# Side-chain changes in a minibinder against a poplar glutaredoxin domain

The site on this glutaredoxin domain-containing protein from Populus mixes sulfur-bearing and aliphatic side chains with serines, a histidine and charged groups. A binder has to cover the nonpolar surface without leaving buried polar groups unpaired. All structures were computed, and every effect on binding was a judgment drawn from the modelled interface rather than a measurement.

Target sequence: MDVVNAMIQEKPVVIFTKSSCCMSHSIESLIRGFGANPTIYQLDQLPNGHQIERALVQLGFRQSVPVVFVGQKLVGNERQVMSLHVKNQLVPLLIQAAENDKSNRSEPLNATSYPDRITLFANY

Starting minibinder, 84 residues: SNIYYMLFKLALKAFVTEAGEMGLEPKKAEKLKEKFYNKYMKKFKEADKIKDPKEQEKKYEEILKEINKDWEKLLKEVKKEAAQ

In silico complex, binder last:
């Protein structure tokens, strides 16, 4: 079983990063500002970090961290995330990922699985 | 909507929070943030003058790489200052 595939399951947003990565803090701040709660894997802090890096390469990641998944689909690095944001496409993806995550609902974006437009709109 | 400017500004916004979590006083964190901001905003403004779009984008990417490198040094300085 692919280690990356296992790590992204049942998590609406996943960010693979390293502890000193400046651009990962940018992306985390943006996503949290929309009311989402990303799962952060710091590869330099994980004993199997090299295995995970190799698996990311096999999935098409060719650049350094951050590597961002939304709804179990690879979005890319900070530039692809920001491109989606300026096109008004990031927030709908975050909503879709949160709605599809029945088994791993944290304290909600909304208690009803229905995202509160006001909470997500605040940074738009 | 220059994504390179936005990424830089988002990182600086997060910096003050991270520095506070590391124990650095807010006024010291703001001073370091302002110095870092002024340095790189100057570089972005010079890059804005590049007329060839492909060369301009390469320059923006170079600036981001330099920001990442300086960011590591900045966090080490914060850790030292907060530990004192």
């Amino acid at each position: 079983m692919d280690v990356v595939n296992a790590m992204i399951q049942e998590k609406p947003v996943v960010i693979f990063t390293k502890s000193s990565c400046c651009m990962s803090h940018s992306i985390e701040s943006l996503i949290r500002g929309f009311g989402a709660n990303p799962t952060i894997y710091q590869l330099d802090q994980l004993p199997n970090g090299h295995q995970i890096e190799r698996a990311l390469v096999q999935l098409g990641f060719r650049q350094s961290v951050p590597v961002v998944f939304v709804g179990q689909k690879l979005v890319g690095n900070e530039r692809q995330v920001m491109s989606l944001h300026v096109k008004n496409q990031l927030v709908p993806l975050l909503i879709q990922a949160a709605e599809n995550d029945k088994s791993n609902r944290s304290e909600p974006l909304n208690a009803t699985s229905y995202p509160d437009r006001i909470t997500l709109f605040a940074n738009y | 909507s220059n994504i390179y400017y936005m990424l830089f500004k988002l990182a600086l916004k997060a910096f003050v929070t991270e520095a506070g979590e590391m124990g650095l006083e807010p006024k010291k964190a703001e001073k370091l943030k302002e110095k870092f901001y002024n340095k790189y905003m100057k570089k972005f403004k010079e890059a804005d003058k590049i007329k060839d779009p492909k060369e301009q984008e390469k320059k923006y990417e170079e600036i981001l790489k330099e920001i990442n490198k300086d960011w590591e040094k900045l966090l080490k300085e914060v850790k030292k200052e907060a530990a004192q």

The starting design laid helix 1 across the target's Met23, His25, Ser26, Leu30, Glu78, Arg79, Met82 and Val86, while helix 3 met Ser20, Cys22, Met23 and Arg79. Each candidate was made from the best design so far and compared with it. All changes were in the binder.

1. A11Q+E72D made predicted binding much weaker. In helix 1, Ala11 had hydrogen-bonded through its backbone to the target's Ser26, and in helix 3, Glu72 had hydrogen-bonded to Ser20. The candidate could not be placed reliably. Glutamine may have crowded the interface, or the shorter aspartate may have fallen short of its partner.

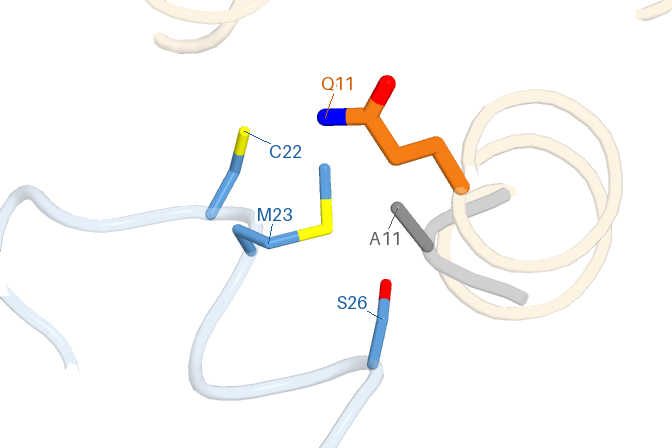
A11Q near the target's Cys22, Met23 and Ser26, with the old side chain gray, the new one orange and target residues blue, as in all close-ups. Throughout, dashed lines are the polar contacts of just the one model drawn; the discussion ignores those that don't recur across predictions.

2. With L10E+A11L+E18G+W71R, predicted binding was weaker and the binding geometry uncertain. The binder's Leu10 had rested on the target's Ser26, Leu30 and Met82, Glu18 on His25, and Trp71 on Cys22. Charges replaced nonpolar contacts, position 11 grew, and glycine probably loosened helix 1, so no single cause stood out.

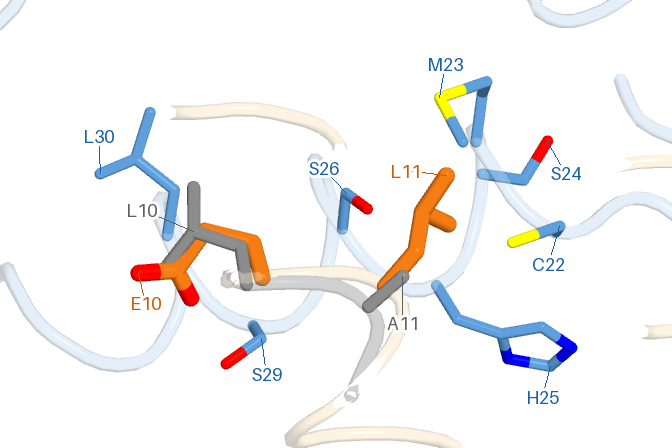
L10E and A11L, laid onto the earlier design's pose, near target residues including Met23, Ser26 and Leu30.

3. I3D+M6Y+L64N+W71V gave much weaker predicted binding. Ile3 and Met6 had covered the target's Met82 and Val86, while Leu64 and Trp71 had covered Met23 and Cys22. No dependable complex emerged, plausibly because aspartate, asparagine and the small valine stripped nonpolar surface from both contacting helices.

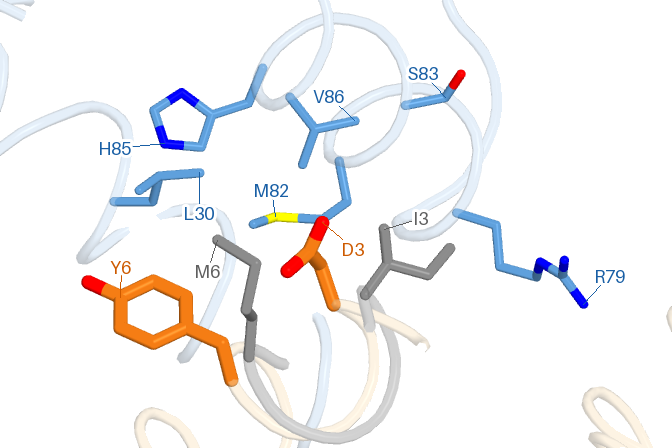
I3D and M6Y near target residues including Arg79, Met82 and Val86.

4. Predicted binding was much weaker for S1N+E18P+N68H+E72K. Ser1 had touched the target's Val86, and Glu18, Asn68 and Glu72 had hydrogen-bonded to His25, the Cys22 backbone and Ser20, respectively. The new contacts could not be established. Proline may have distorted helix 1, and the helix 3 replacements may have fitted the old hydrogen bonds poorly.

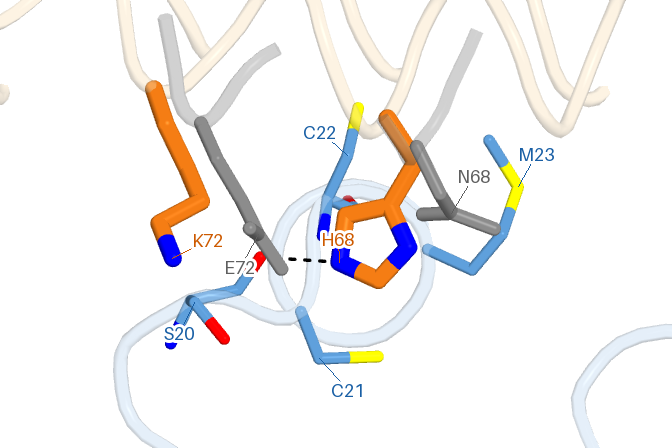
N68H and E72K beside the target's Ser20, Cys21, Cys22 and Met23.

5. M6I+E18D led to weaker predicted binding, with no trustworthy placement on the target. Both changes kept the chemical class but shortened the side chain. Isoleucine may have missed the target's Met82 and Val86, which the flexible Met6 had reached, and aspartate may have missed His25.

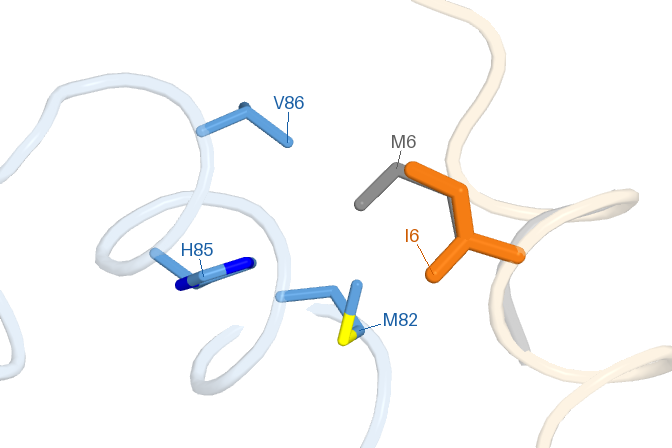
M6I beside the target's Met82, His85 and Val86.

6. For L7I+A11D, predicted binding was much weaker. Leu7 had nestled among the target's Met23, Glu78 and Met82, and its backbone, like that of Ala11, had bonded to Ser26. The candidate's orientation was unresolved. Isoleucine branches closer to the backbone and may have fitted badly, while aspartate would be costly to bury.

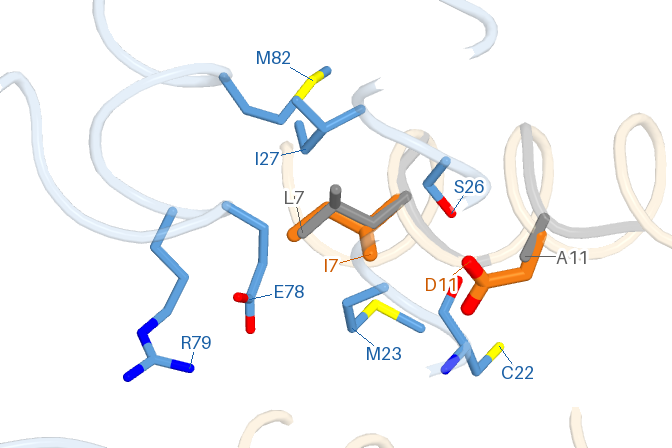
L7I and A11D, laid onto the earlier design's pose, near target residues including Met23, Ser26 and Met82.

7. E18L gave stronger predicted binding and was carried forward. Glu18 had both touched and hydrogen-bonded to the target's His25, whereas Leu18 only lay against it. The hydrogen bond was therefore dispensable. Leucine favors helices and can probably cover the imidazole ring without the cost of pulling water off a carboxylate.

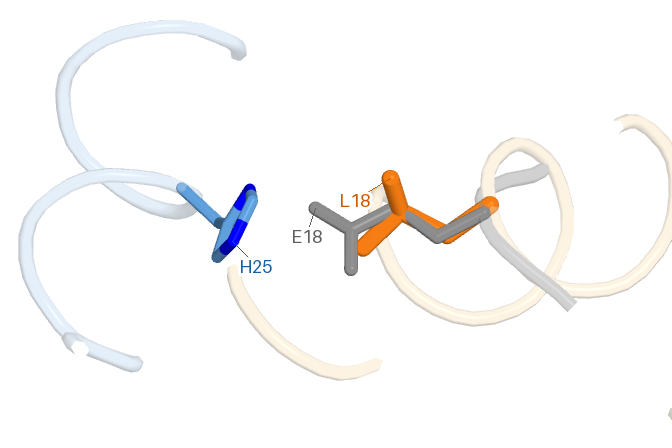
E18L beside the target's His25.

8. L7E+L10E+L18F+E72P left predicted binding much weaker and the complex poorly defined. Glutamates replaced the leucines that had flanked the target's Met82, one of them next to the like-charged Glu78. That was a plausible cause, but proline in helix 3 near Ser20, or the larger phenylalanine at His25, could also have contributed.

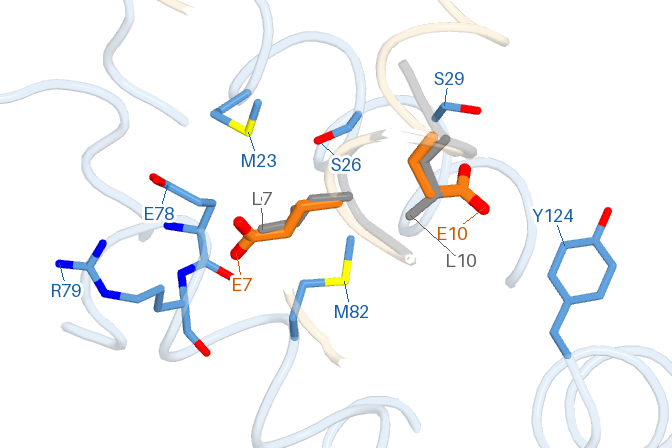
L7E and L10E near target residues including Met23, Glu78 and Met82.

9. Predicted binding was stronger with K9M+N68Q, and both changes were kept. Asn68 had hydrogen-bonded to the target backbone at Cys22 and Met23; the longer Gln68 bonded at Ser20 and Cys22. Position 9 in helix 1 had no persistent target contact as either residue. The amide's added reach may have helped, although the changes were not tested separately.

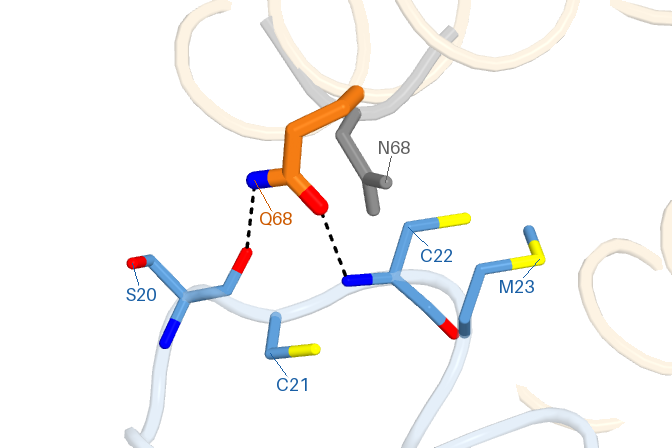
N68Q beside the target's Ser20, Cys21, Cys22 and Met23.

10. K13S+L64Q+I67V+W71I resulted in much weaker predicted binding. Lys13 and Ile67 had only grazed the target's Ser29 and Cys22, but Leu64 had covered Met23, and Trp71 had spanned Cys22 and His25. The candidate found no convincing fit, perhaps because smaller or more polar side chains thinned the nonpolar face of helix 3.

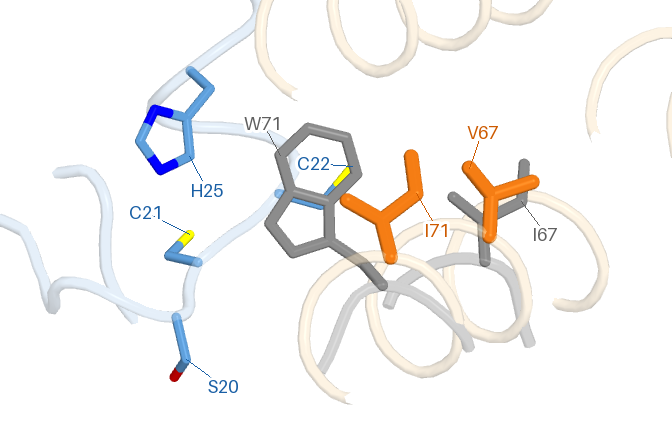
W71I and I67V, laid onto the earlier design's pose, near the target's Ser20, Cys21, Cys22 and His25.

11. I3T left predicted binding about the same and was not adopted. Ile3 had contacted the target's Arg79 and Met82; Thr3 kept only Met82, and the binder's Met6 lost touch with Val86. This position near the start of helix 1 apparently tolerated a smaller, partly polar side chain with the same branching.

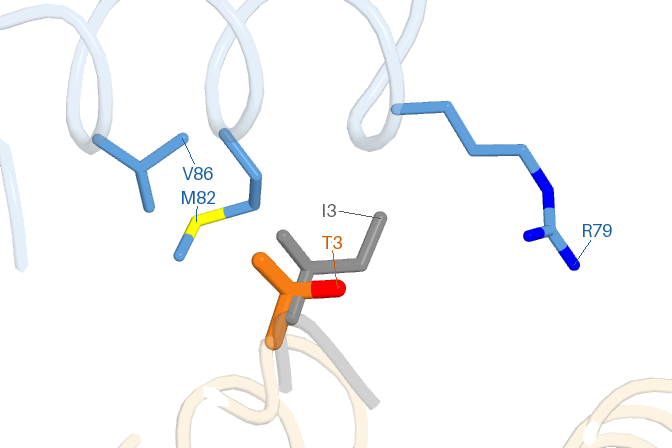
I3T near the target's Arg79, Met82 and Val86.

12. L7A alone made predicted binding much weaker. Ala7 retained the backbone hydrogen bond to the target's Ser26 but lost leucine's contacts with Met23, Glu78 and Met82. Elsewhere, the binder's Met6 gained contact with His85 and Ala14 lost His25. The result suggested that filling the space between the target's methionines mattered, and that the hydrogen bond could not compensate.

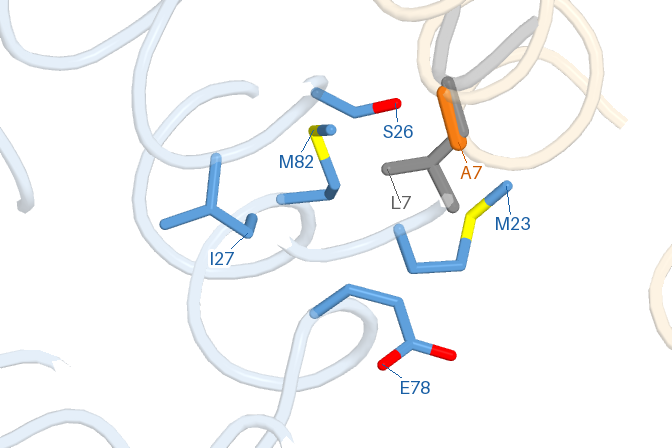
L7A among the target's Met23, Ser26, Ile27, Glu78 and Met82.

13. With Q68P, predicted binding was much weaker. Pro68 still touched the target's Cys22, but glutamine's hydrogen bonds to the Ser20 and Cys22 backbone were gone. Proline has no hydrogen-bond donor and also disrupts helices, so the loss could have reflected the missing bonds, strain in helix 3, or both.

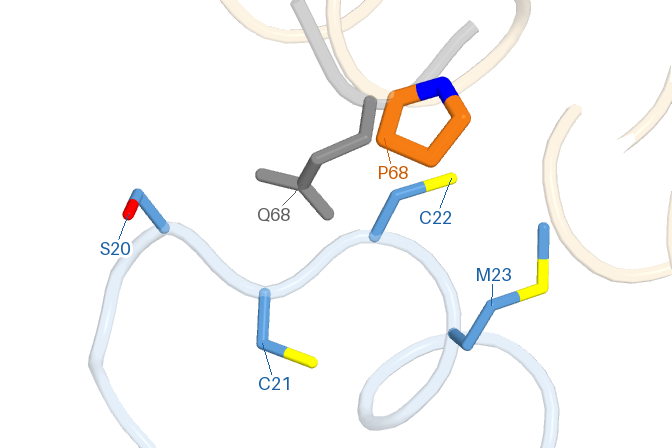
Q68P beside the target's Ser20, Cys21, Cys22 and Met23.

14. M6K+L10M+A14S+I67L produced much weaker predicted binding. Lys6 kept the contacts with the target's Met82 and Val86 but brought a charge to them, and Met10 kept Ser26 and Leu30 while losing Met82. Ser14 only brushed His25, Ser26 and Ser29. Leu67 settled onto Cys22, but the binder's Trp71 lost His25. Poorer nonpolar packing along helix 1 was a likely contributor.

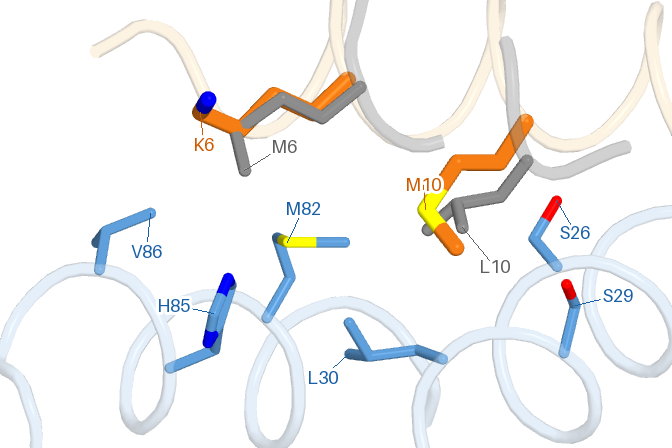
L10M and M6K near target residues including Leu30, Met82 and Val86.

15. Predicted binding was much weaker for A11I+E72K. Ile11 kept its backbone bond to the target's Ser26 and added contacts with Cys22 and Met23, while Lys72 lay closer against Ser20 and Gln68 against Cys22. However, the binder's Leu7 lost both Met23 and its bond to Ser26. The bulkier isoleucine may have displaced it, though the charge reversal at position 72 remained a possible cause.

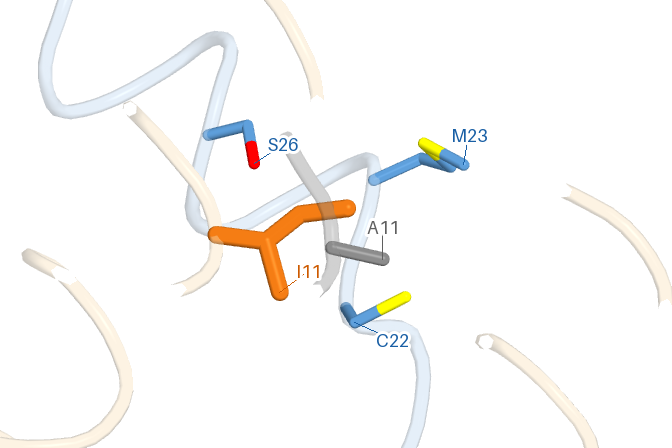
A11I near the target's Cys22, Met23 and Ser26.

16. L7K gave much weaker predicted binding, and no credible arrangement of the complex. Lysine might in principle have paired with the target's Glu78, but it replaced a leucine lodged between Met23 and Met82. Together with L7A, this suggested that the position needed both bulk and nonpolar character.

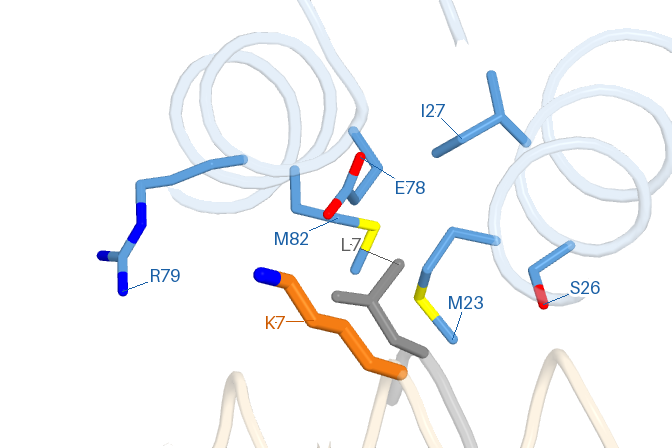
L7K near target residues including Met23, Glu78 and Met82.

17. F36L+M41I made predicted binding stronger and was carried forward. Both positions lay in helix 2 and had no lasting target contact before or after, so the contacts did not explain the gain. An effect on the binder's own packing was possible.

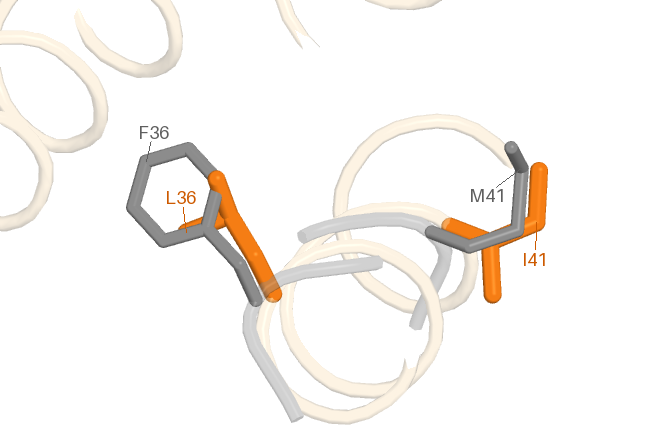
F36L and M41I, with no target residue close enough to be drawn.

18. With A14T+K33A+I63L+L75M, predicted binding was stronger, and all four changes were kept. Ala14 had contacted the target's His25, and Thr14 also reached Ser26; the other positions, in helices 2 and 3, made no steady target contact. The binder's Leu7, Leu10 and Leu18 gained contact with Arg79, Tyr124 and His25, respectively. Leu10 lost Met82, and the backbone bonds from positions 7 and 11 to Ser26 disappeared. Helix 1 appeared to have reseated, but no one change could be credited.

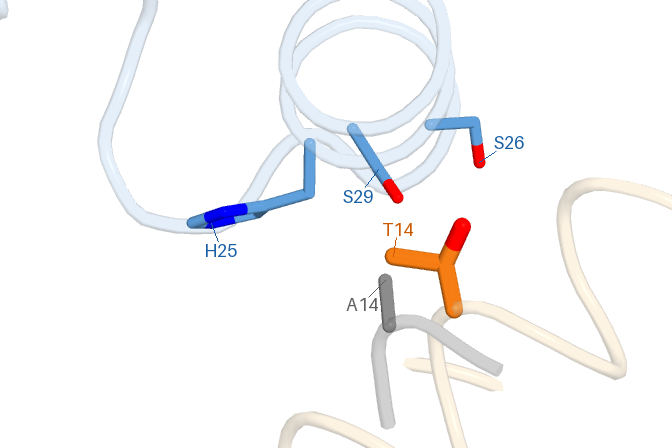
A14T near the target's His25, Ser26 and Ser29.

19. S1I+I3F+W71L+E72T led to much weaker predicted binding and an indeterminate interface. Ser1 had no stable contact by then, but Ile3 had rested on the target's Arg79, Met82 and Val86, Trp71 on Cys22, and Glu72 on Ser20. Phenylalanine may have been too large, or the smaller helix 3 residues may have left their partners uncovered.

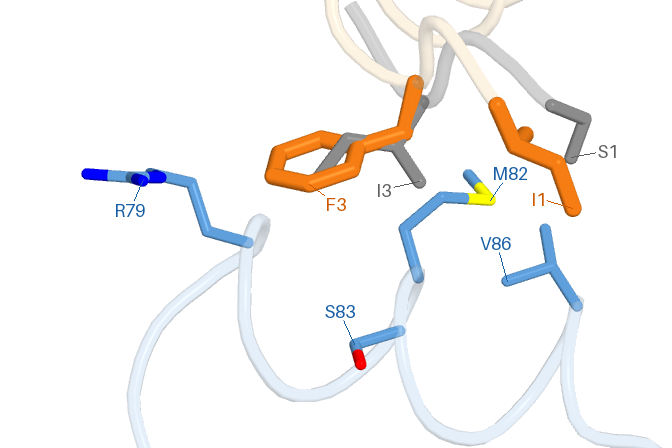
I3F and S1I near the target's Arg79, Met82, Ser83 and Val86.

The best design overall was candidate 18, which carried K9M+A14T+E18L+K33A+F36L+M41I+I63L+N68Q+L75M. Its predicted binding was much stronger than that of the starting design, and its interface was modelled with confidence.

Final sequence: SNIYYMLFMLALKTFVTLAGEMGLEPKKAEKLAEKLYNKYIKKFKEADKIKDPKEQEKKYEELLKEIQKDWEKLMKEVKKEAAQ

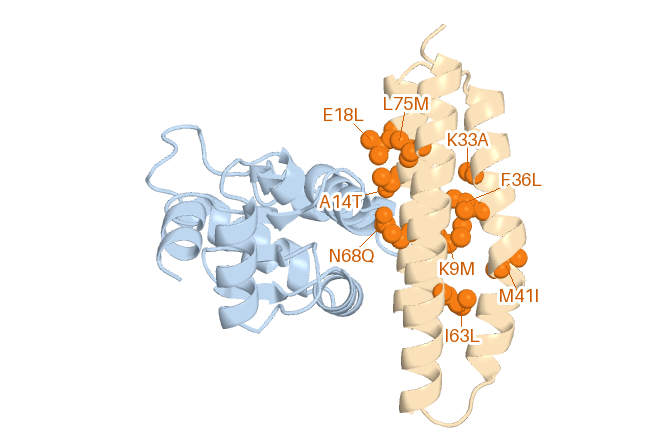
The final complex, with the target pale blue, the binder pale orange and side chains that differ from the start as orange spheres.

Against this target, the predictions favored a largely nonpolar helix 1 face. The clearest requirement was the binder's Leu7, set between the target's Met23 and Met82, where alanine and lysine each made predicted binding much weaker. The binder's Ile3, Met6 and Leu10 extended that face over Met82, Val86 and Leu30, although position 3 tolerated threonine. At the target's His25, leucine at position 18 was preferred to glutamate, with Thr14 alongside.

On helix 3, the favored design used Gln68 to hydrogen-bond to the target backbone at Ser20 and Cys22, with Trp71 covering Cys22. Further polar contacts, never tested individually, joined the binder's Glu61 to the target's Arg79 and the binder's Lys13 to Tyr124.

The predictions argued against shrinking or charging position 7 and against proline at position 68. Less directly, because the evidence came from combined changes, they disfavored charges at positions 6 and 10, anything larger than alanine at position 11, and replacing Trp71, Leu64 or Glu72.